Student: One alanine on this target has its backbone hydrogen-bonded to neighboring residues of a nanobody loop. What surrounds it?

The target, a bacterial ryanodine receptor (Ryr) domain-containing protein: MGKSTGAGPSLAGIREKLAQAIHKKYRVNQAGKKSPDDPAMQSWEQLREDLQESNRQQAEQIPEKLQAVGYGIRPAAGGEPSKMGLTPEELELLARMEHDRWLAEKTRAGWRYGVPRDDAKKLHPCLVPWEQLPEEEKEKDRQAVRQIPGLLAAAHLKIYKLG

The starting nanobody: QVQLVESGGGSVQPGESLRLSCQASGRISILGLMAWYRQAPGKQRELVARITYVGKAEYGDSAWGRFTISRDNTRNTVYLQMTSLNVEDTAVYYCNGLWARGFEELEPKEYWGRGTQVTVSS

Here is the predicted structure of the unmutated complex.
């Protein structure tokens, strides 16, 4: 069984905490929009391993996204979310980065485009290039980017401007 | 391993233009902050321009209005277009990059090219 360590949080522990927070926010944002039976709406402990891993991979790319717009991450003592002054163009680019990350992940796992979503056959209707993604789905990616400062603050991390 | 290599330097006359290039190589995409610095003989190295991966640029006082930084992320290349050159622009120009490797290395690493000489003389 798991054991507490005598040291502070590891980088792996931080990634796990962020992955769980990403999932929690997704559930909140999709409440009332998706069936409670949807595989992605389950609690973290009940969530399929591939969906847990998808959240871990999203968390892993957060520093890369922030660097792309000129920000870094460092430990923080207090928990107020950092400000990011993203232009609409920067927000869109980071949202595209998230879609592209997810697309590559699913493709490597053998998923392909299909309507409707069918997990047994690994078919998903959002496995399309960003340019063909419906606006409603693009907005989910934009929200994932907007949430980054709050997620990092909850993990005792802050954003700072590079340079 | 990331390596930055500048090119495009040379000797020109006042009023002429030059375009410097900085090619980044290695296993990584350069997603961080890229910059041009310069150092004239006997002077401190100074910022000329910097640009984020998404194209947001900032300029040092000596470059504003005459120089343009840009980047081509598909080629991992950063450019400095210099126009209306004068003798005070004579310097070695250095490419600089600032990049962090995810959660494995939260503090960014700084990378420097070897520099390229620009000489403006009549």
């Amino acid at each position: 069984m798991g054991k507490s360590t005598g040291a502070g949080p590891s980088l792996a522990g931080i990634r796990e905490k962020l992955a769980q927070a990403i999932h929690k926010k997704y559930r909140v944002n999709q409440a009332g929009k998706k069936s409670p039976d949807d595989p992605a709406m389950q609690s973290w402990e009940q969530l399929r391993e591939d969906l847990q891993e998808s959240n871990r991979q999203q968390a892993e790319q957060i520093p890369e996204k922030l660097q792309a717009v000129g920000y870094g991450i460092r430990p923080a003592a207090g928990g107020e979310p950092s400000k990011m002054g993203l232009t609409p163009e920067e927000l869109e680019l980071l949202a595209r980065m998230e879609h592209d990350r997810w697309l590559a992940e699913k493709t490597r796992a053998g998923w392909r485009y299909g309507v409707p979503r069918d997990d047994a056959k690994k078919l998903h209707p959002c496995l399309v290039p960003w340019e063909q993604l419906p606006e409603e789905e693009k907005e989910k990616d934009r929200q994932a980017v907007r949430q980054i400062p709050g997620l990092l603050a909850a993990a005792h991390l802050k954003i700072y401007k590079l340079g | 391993q990331v390596q930055l290599v500048e090119s495009g330097g040379g000797s020109v006359q006042p009023g002429e233009s030059l375009r410097l290039s900085c090619q980044a190589s290695g296993r990584i995409s350069i997603l961080g902050l890229m910059a041009w610095y310069r150092q004239a003989p006997g002077k401190q190295r100074e910022l000329v321009a910097r640009i984020t991966y998404v194209g947001k640029a900032e300029y040092g006082d000596s470059a504003w209005g005459r120089f343009t930084i840009s980047r081509d992320n598909t080629r991992n290349t950063v450019y400095l277009q210099m126009t209306s050159l004068n003798v005070e622009d004579t310097a070695v120009y250095y490419c600089n990059g600032l990049w962090a490797r995810g959660f494995e290395e939260l503090e960014p690493k700084e990378y420097w090219g070897r520099g390229t000489q620009v000489t403006v003389s009549s």

Tutor: That is target Ala68, numbering sequentially along each chain rather than by an antibody scheme. The binder's CDR2 meets it, while CDR3 reaches across nearby helices. Every structure and binding outcome here is a computed prediction, not a measurement.

Student: What happens with binder Val54 to His and Pro108 to Val?

Tutor: Val54, in CDR2, bonds backbone to backbone with target Ala68 and rests against Val69 and Leu93. Pro108, in CDR3, lies on target Leu162. The mutant is a far poorer predicted binder. Its placement is too uncertain to read contacts from. Histidine may crowd the site, or losing proline may loosen the loop.

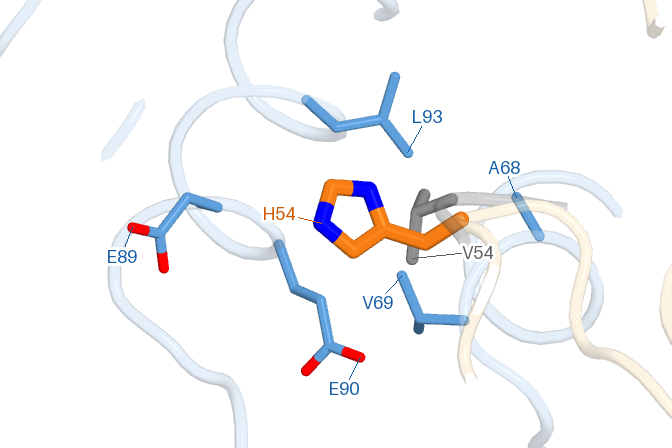
Val54 to His, with the old side chain gray, the new one orange, and target residues including Ala68, Val69 and Leu93 blue. Each close-up shows one of several predicted models, with close polar atoms joined by dashes; the discussion ignores those that don't recur across predictions.

Student: And Gly102 to Glu, in CDR3?

Tutor: The glycine grazes target Pro63. Predicted binding is about unchanged, so the starting design stays. Glutamate finds no stable partner, probably facing solvent, although binder Leu106 picks up target Leu157.

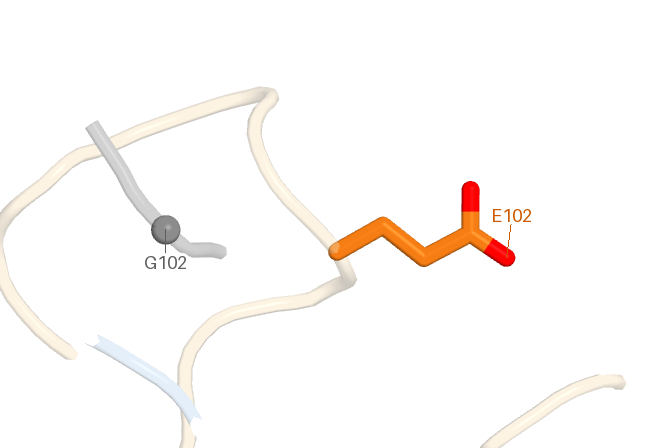
Gly102 to Glu, with the old binder laid onto the new pose.

Student: What about Gly32 to Asn with Leu98 to Met?

Tutor: Gly32, in CDR1, brushes target Gln67, and Leu98, in CDR3, sits against target Leu162. Together the edits give a large predicted loss. Asn32 presses on target Gln67 and Ala68, while Met98 only skims Gln67 and Leu162. Crowding at 32 or looser packing at 98 could be responsible.

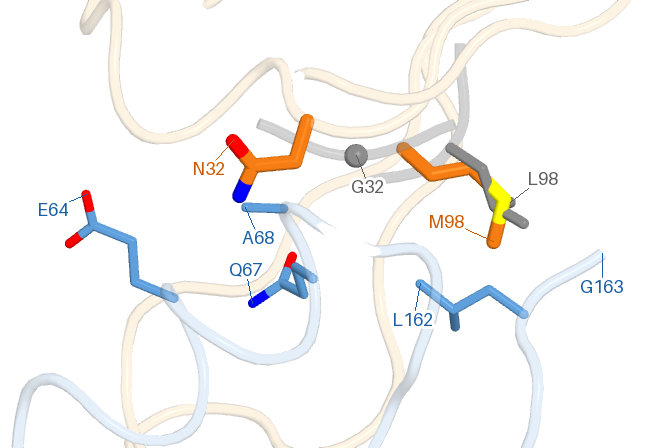
Leu98 to Met and Gly32 to Asn, near target Gln67, Ala68 and Leu162.

Student: How does Val54 to Ala fare?

Tutor: Valine has that backbone bond to target Ala68, plus contacts with Val69 and Leu93. The edit is computed to be favorable, and this mutant becomes the running best. Alanine keeps only the bond, and binder Phe103 loses target Arg15. A smaller side chain may let the backbones meet more comfortably.

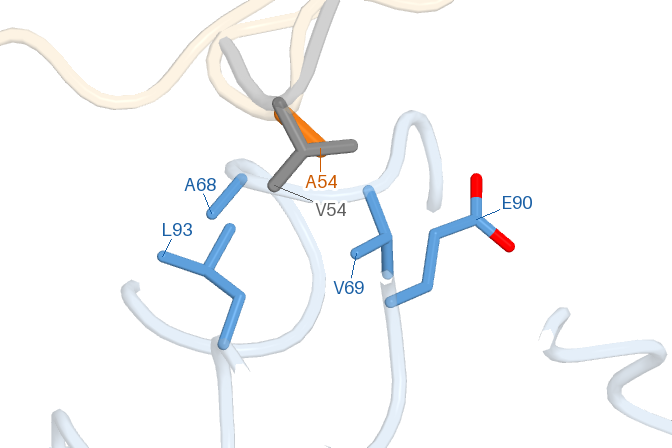
Val54 to Ala, beside target Ala68, Val69 and Leu93.

Student: On that background, Leu98 to Tyr and Gly102 to Lys?

Tutor: Leu98 now lightly touches target Leu162 and Gly163, as Gly102 does target Glu60 and Pro63. The mutant scores level with the running best and is not kept. Tyr98 settles on target Leu162 and Gly163, Lys102 meets target Glu64, and binder Glu107 forms a salt bridge with target Arg74. Binder Phe103 loses target Leu18 and Pro63, perhaps cancelling those additions.

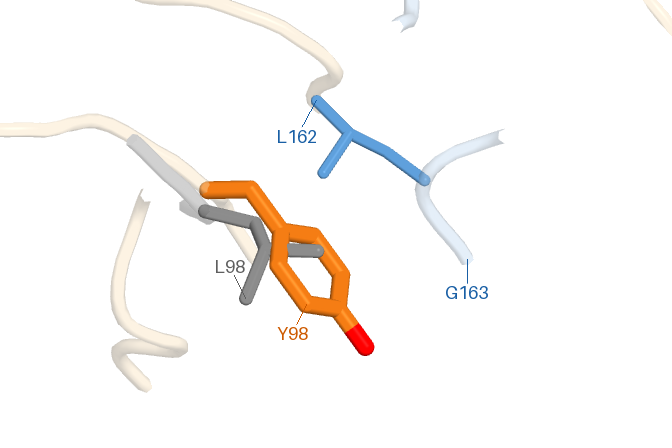
Leu98 to Tyr, with target Leu162 and Gly163.

Student: What of Gly102 to Leu with Glu104 to Asp?

Tutor: Both CDR3 residues are peripheral, Gly102 grazing target Glu60 and Pro63, and Glu104 target Leu11. This pair scores below the running best. Leu102 brushes target Glu64, Asp104 brushes target Met1 and Leu11, and binder Phe103 regains target Arg15. These contacts do not explain the loss.

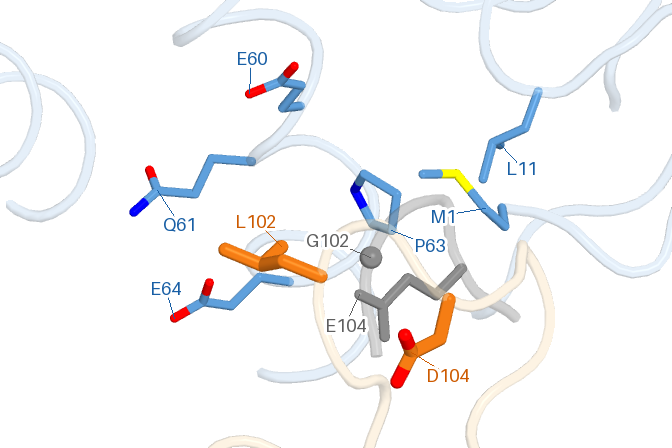
Gly102 to Leu and Glu104 to Asp, near target Met1, Leu11 and Glu64.

Student: And Lys56 to Arg with Ala100 to Val?

Tutor: Lys56, in CDR2, just reaches target Glu90, while the backbone of Ala100, in CDR3, bonds to target Gln67. The result is a predicted gain, and both edits carry forward. Arg56 makes a salt bridge with target Glu90 and a hydrogen bond to the Gly85 backbone. Val100 keeps its bond, though binder Leu106 leaves target Leu11. Arginine's broad charged group plausibly helps by serving both partners, but its effect is not isolated.

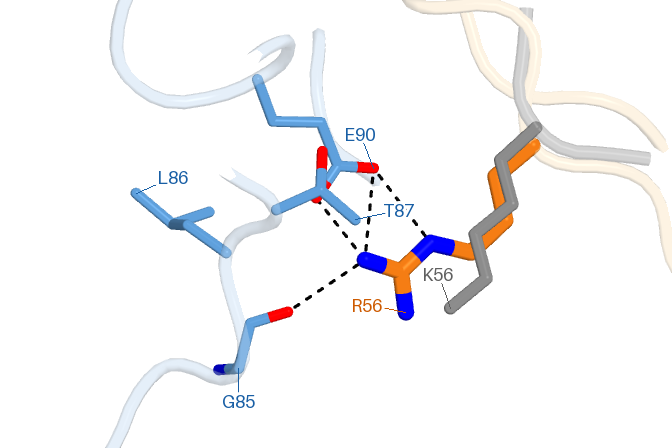
Lys56 to Arg, with target Gly85 and Glu90.

Student: What do Leu31 to Lys and Glu105 to Val do?

Tutor: Leu31, in CDR1, lies against target Glu64 and Gln67, and Glu105, in CDR3, has no lasting contact. The prediction hardly moves, and neither edit stays. Lys31 forms a salt bridge with target Glu64 and reaches Met97, while Val105 grazes target Leu11. An exposed charge pair may barely repay the cost of shedding water.

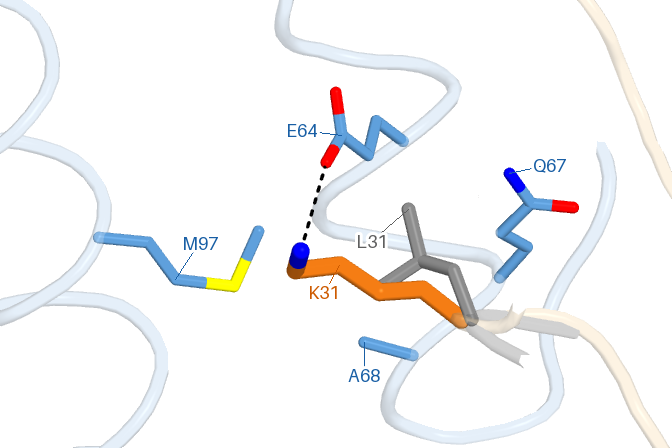
Leu31 to Lys, near target Glu64, Gln67 and Met97.

Student: How about Leu106 to Ile?

Tutor: This CDR3 leucine now rests on target Ile73. The edit is computed to be neutral and is left behind. Isoleucine only skims target Ile73, Arg74 and Pro75, suggesting that close packing here matters little.

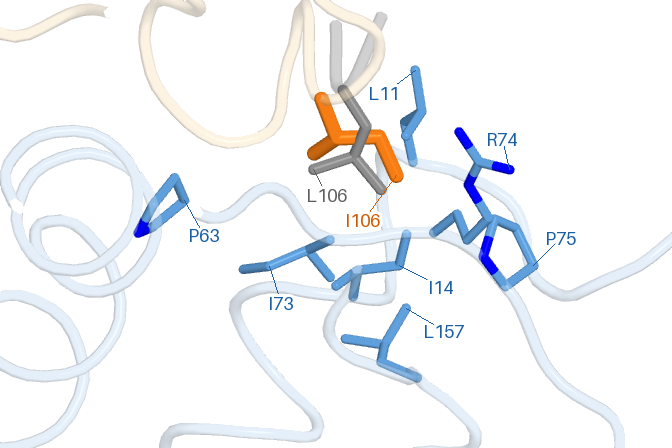
Leu106 to Ile, beside target Ile73, Arg74 and Pro75.

Student: And Leu98 to Ile?

Tutor: Leu98 makes glancing contact with target Gln67 and Gly163. The mutant scores about the same, so leucine remains. Isoleucine is similarly loose against those residues and Leu162, which probably explains the indifference.

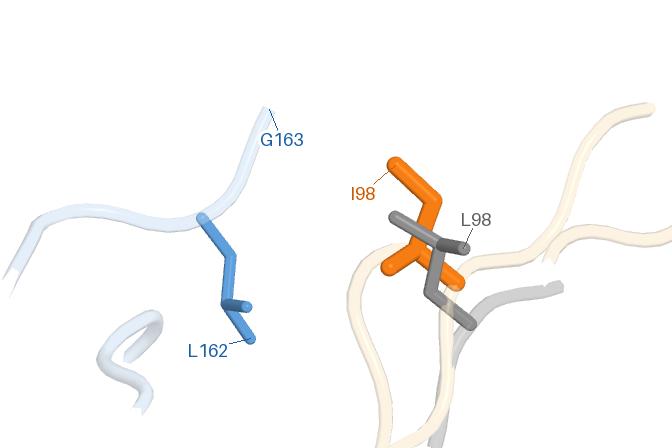
Leu98 to Ile, with target Leu162 and Gly163.

Student: What follows from Tyr53 to Ser with Phe103 to Val?

Tutor: Tyr53, in CDR2, pairs its backbone with target Ala68 and leans on Ala68 and Leu93. Phe103, in CDR3, covers target Leu18, Glu60 and Pro63. The combination is computed to be unfavorable. Ser53 still bonds to the target Ala68 backbone, but no longer through its own backbone. Val103 trades target Leu18 for Arg15, and binder Arg50 approaches the like-charged target Lys161. Valine may be too short for its patch, though either edit could be responsible.

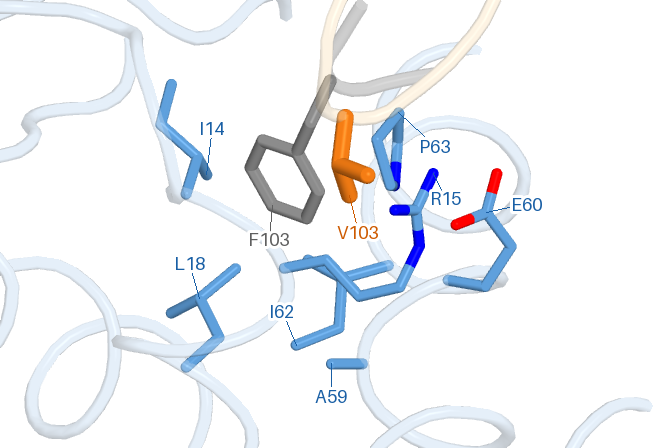
Phe103 to Val, among target Arg15, Leu18, Glu60 and Pro63.

Student: And Tyr53 to Gly with Glu104 to Tyr?

Tutor: Tyr53 has those same contacts, and Glu104 grazes target Leu11. There is no clear predicted change, so the running best stands. Gly53 preserves the backbone pairing with target Ala68, and Tyr104 lies on target Leu11 and Ala12. Either the ring at 53 is dispensable or the new packing compensates.

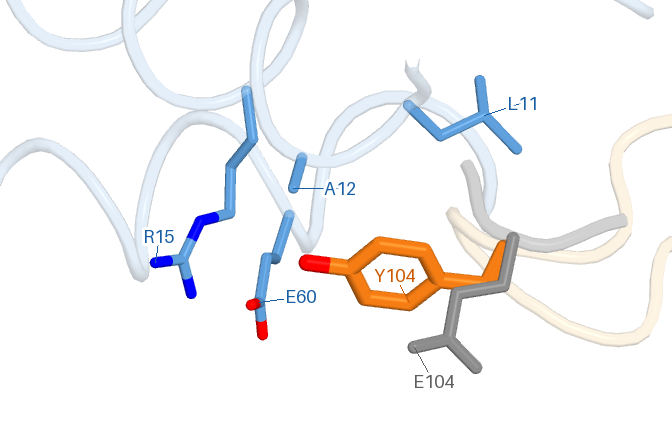
Glu104 to Tyr, near target Leu11 and Ala12.

Student: What about Ala54 to Trp?

Tutor: Alanine offers just its backbone bond to target Ala68. The mutant is a poorer predicted binder. Tryptophan contacts target Ala68 and Leu93, but the bond disappears and binder Tyr53 loses target Leu93. Its bulk probably pries the backbones apart.

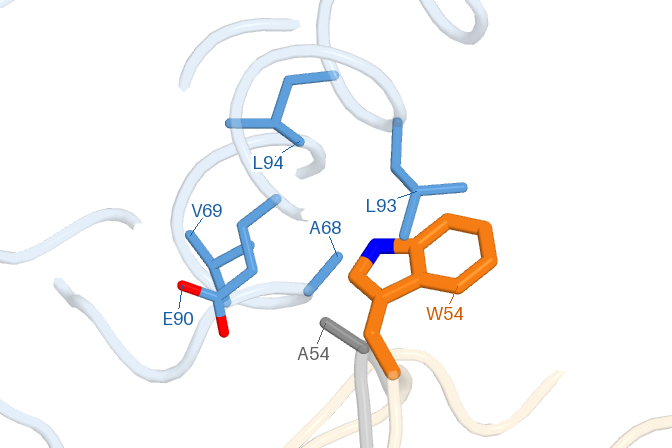
Ala54 to Trp, beside target Ala68 and Leu93.

Student: How does Thr52 to Arg come out?

Tutor: Thr52, in CDR2, nestles against target Val69 and Gly70. The edit brings a predicted loss. Arginine keeps those contacts, bonds to the Val69 backbone and pairs with target Glu90, but also sits near target Lys161. Repulsion there, or competition with binder Arg56 for Glu90, may outweigh the new bonds.

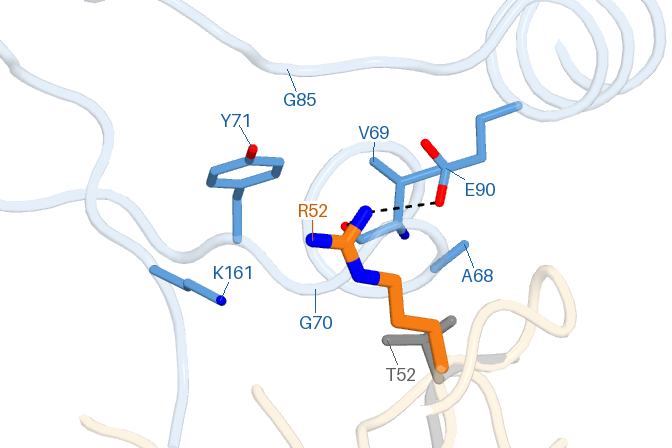
Thr52 to Arg, with target Val69, Gly70, Glu90 and Lys161.

Student: And Ile30 to Phe with Phe103 to Leu?

Tutor: Ile30, in CDR1, has no consistent partner, and Phe103 covers target Leu18, Glu60 and Pro63. This mutant scores above the running best and replaces it. Leu103 keeps those contacts and adds target Arg15 and Ala59, while binder Val100 settles against target Gln67. Leucine may fit between the helices better than a flat ring or short valine. Phe30 still lacks a partner, but could contribute indirectly.

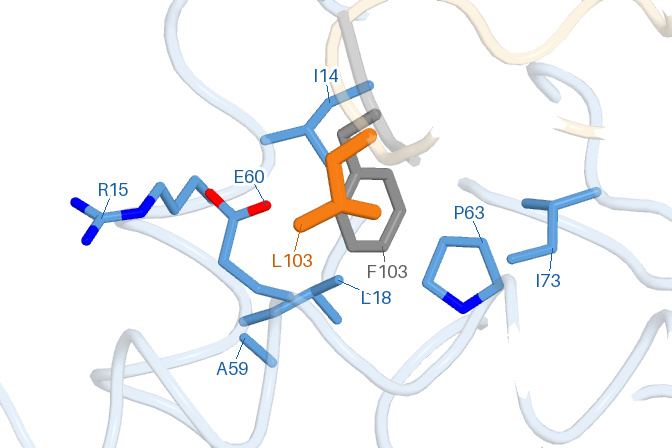
Phe103 to Leu, among target Arg15, Leu18, Ala59, Glu60 and Pro63.

Student: What happens with Arg56 to Leu and Leu98 to Tyr?

Tutor: Arg56 holds target Gly85 and Glu90, while Leu98 brushes target Gln67 and Gly163. The predicted loss is large. Leu56 forms neither bond, and Tyr98 rests on target Leu162 and Gly163. Binder Phe30 takes over from Leu31 at target Glu64 and Gln67, and binder Leu103 loses target Leu18. Since Tyr98 is tolerated in an earlier pairing, removing arginine is the likelier cause.

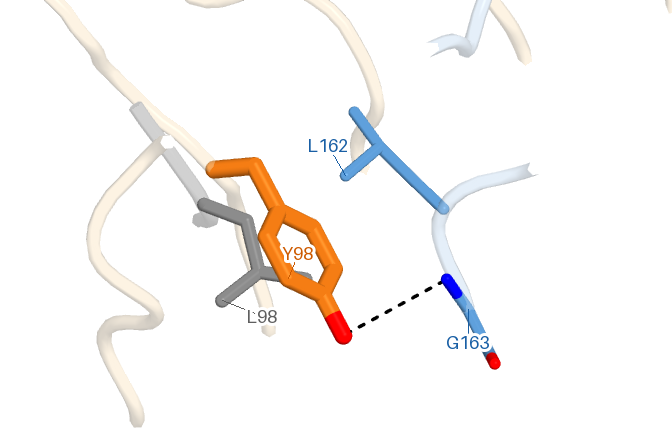
Leu98 to Tyr, beside target Leu162 and Gly163.

Student: Which design is best overall?

Tutor: The one carrying Val54 to Ala, Lys56 to Arg, Ala100 to Val, Ile30 to Phe and Phe103 to Leu. It is a far better predicted binder than the start, with a confidently modelled interface.

Its sequence: QVQLVESGGGSVQPGESLRLSCQASGRISFLGLMAWYRQAPGKQRELVARITYAGRAEYGDSAWGRFTISRDNTRNTVYLQMTSLNVEDTAVYYCNGLWVRGLEELEPKEYWGRGTQVTVSS

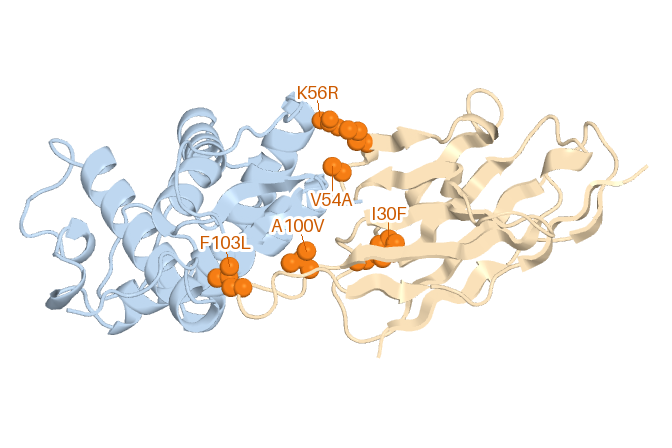
The final complex, with the target pale blue, the binder pale orange, and side chains that differ from the start as orange spheres.

Student: So what does this target want from a binder?

Tutor: The predictions favor pairing the backbone of binder positions 53 and 54 with target Ala68, with a small side chain at 54. They also favor arginine at 56 for target Glu90 and Gly85, leucine at 103 for the patch around target Leu18 and Pro63, and valine at 100 against target Gln67, though these preferences come from paired edits. Binder Leu33 and Pro108 add nonpolar contact with target Leu162, and binder Glu58 pairs with target Lys161.

They disfavor bulk at 54 and arginine at 52, and less certainly leucine at 56 or valine at 103. Extra contacts around the edges bring no clear predicted gain, so the modelled priority is to preserve the backbone pairing and the fit of the central side chains.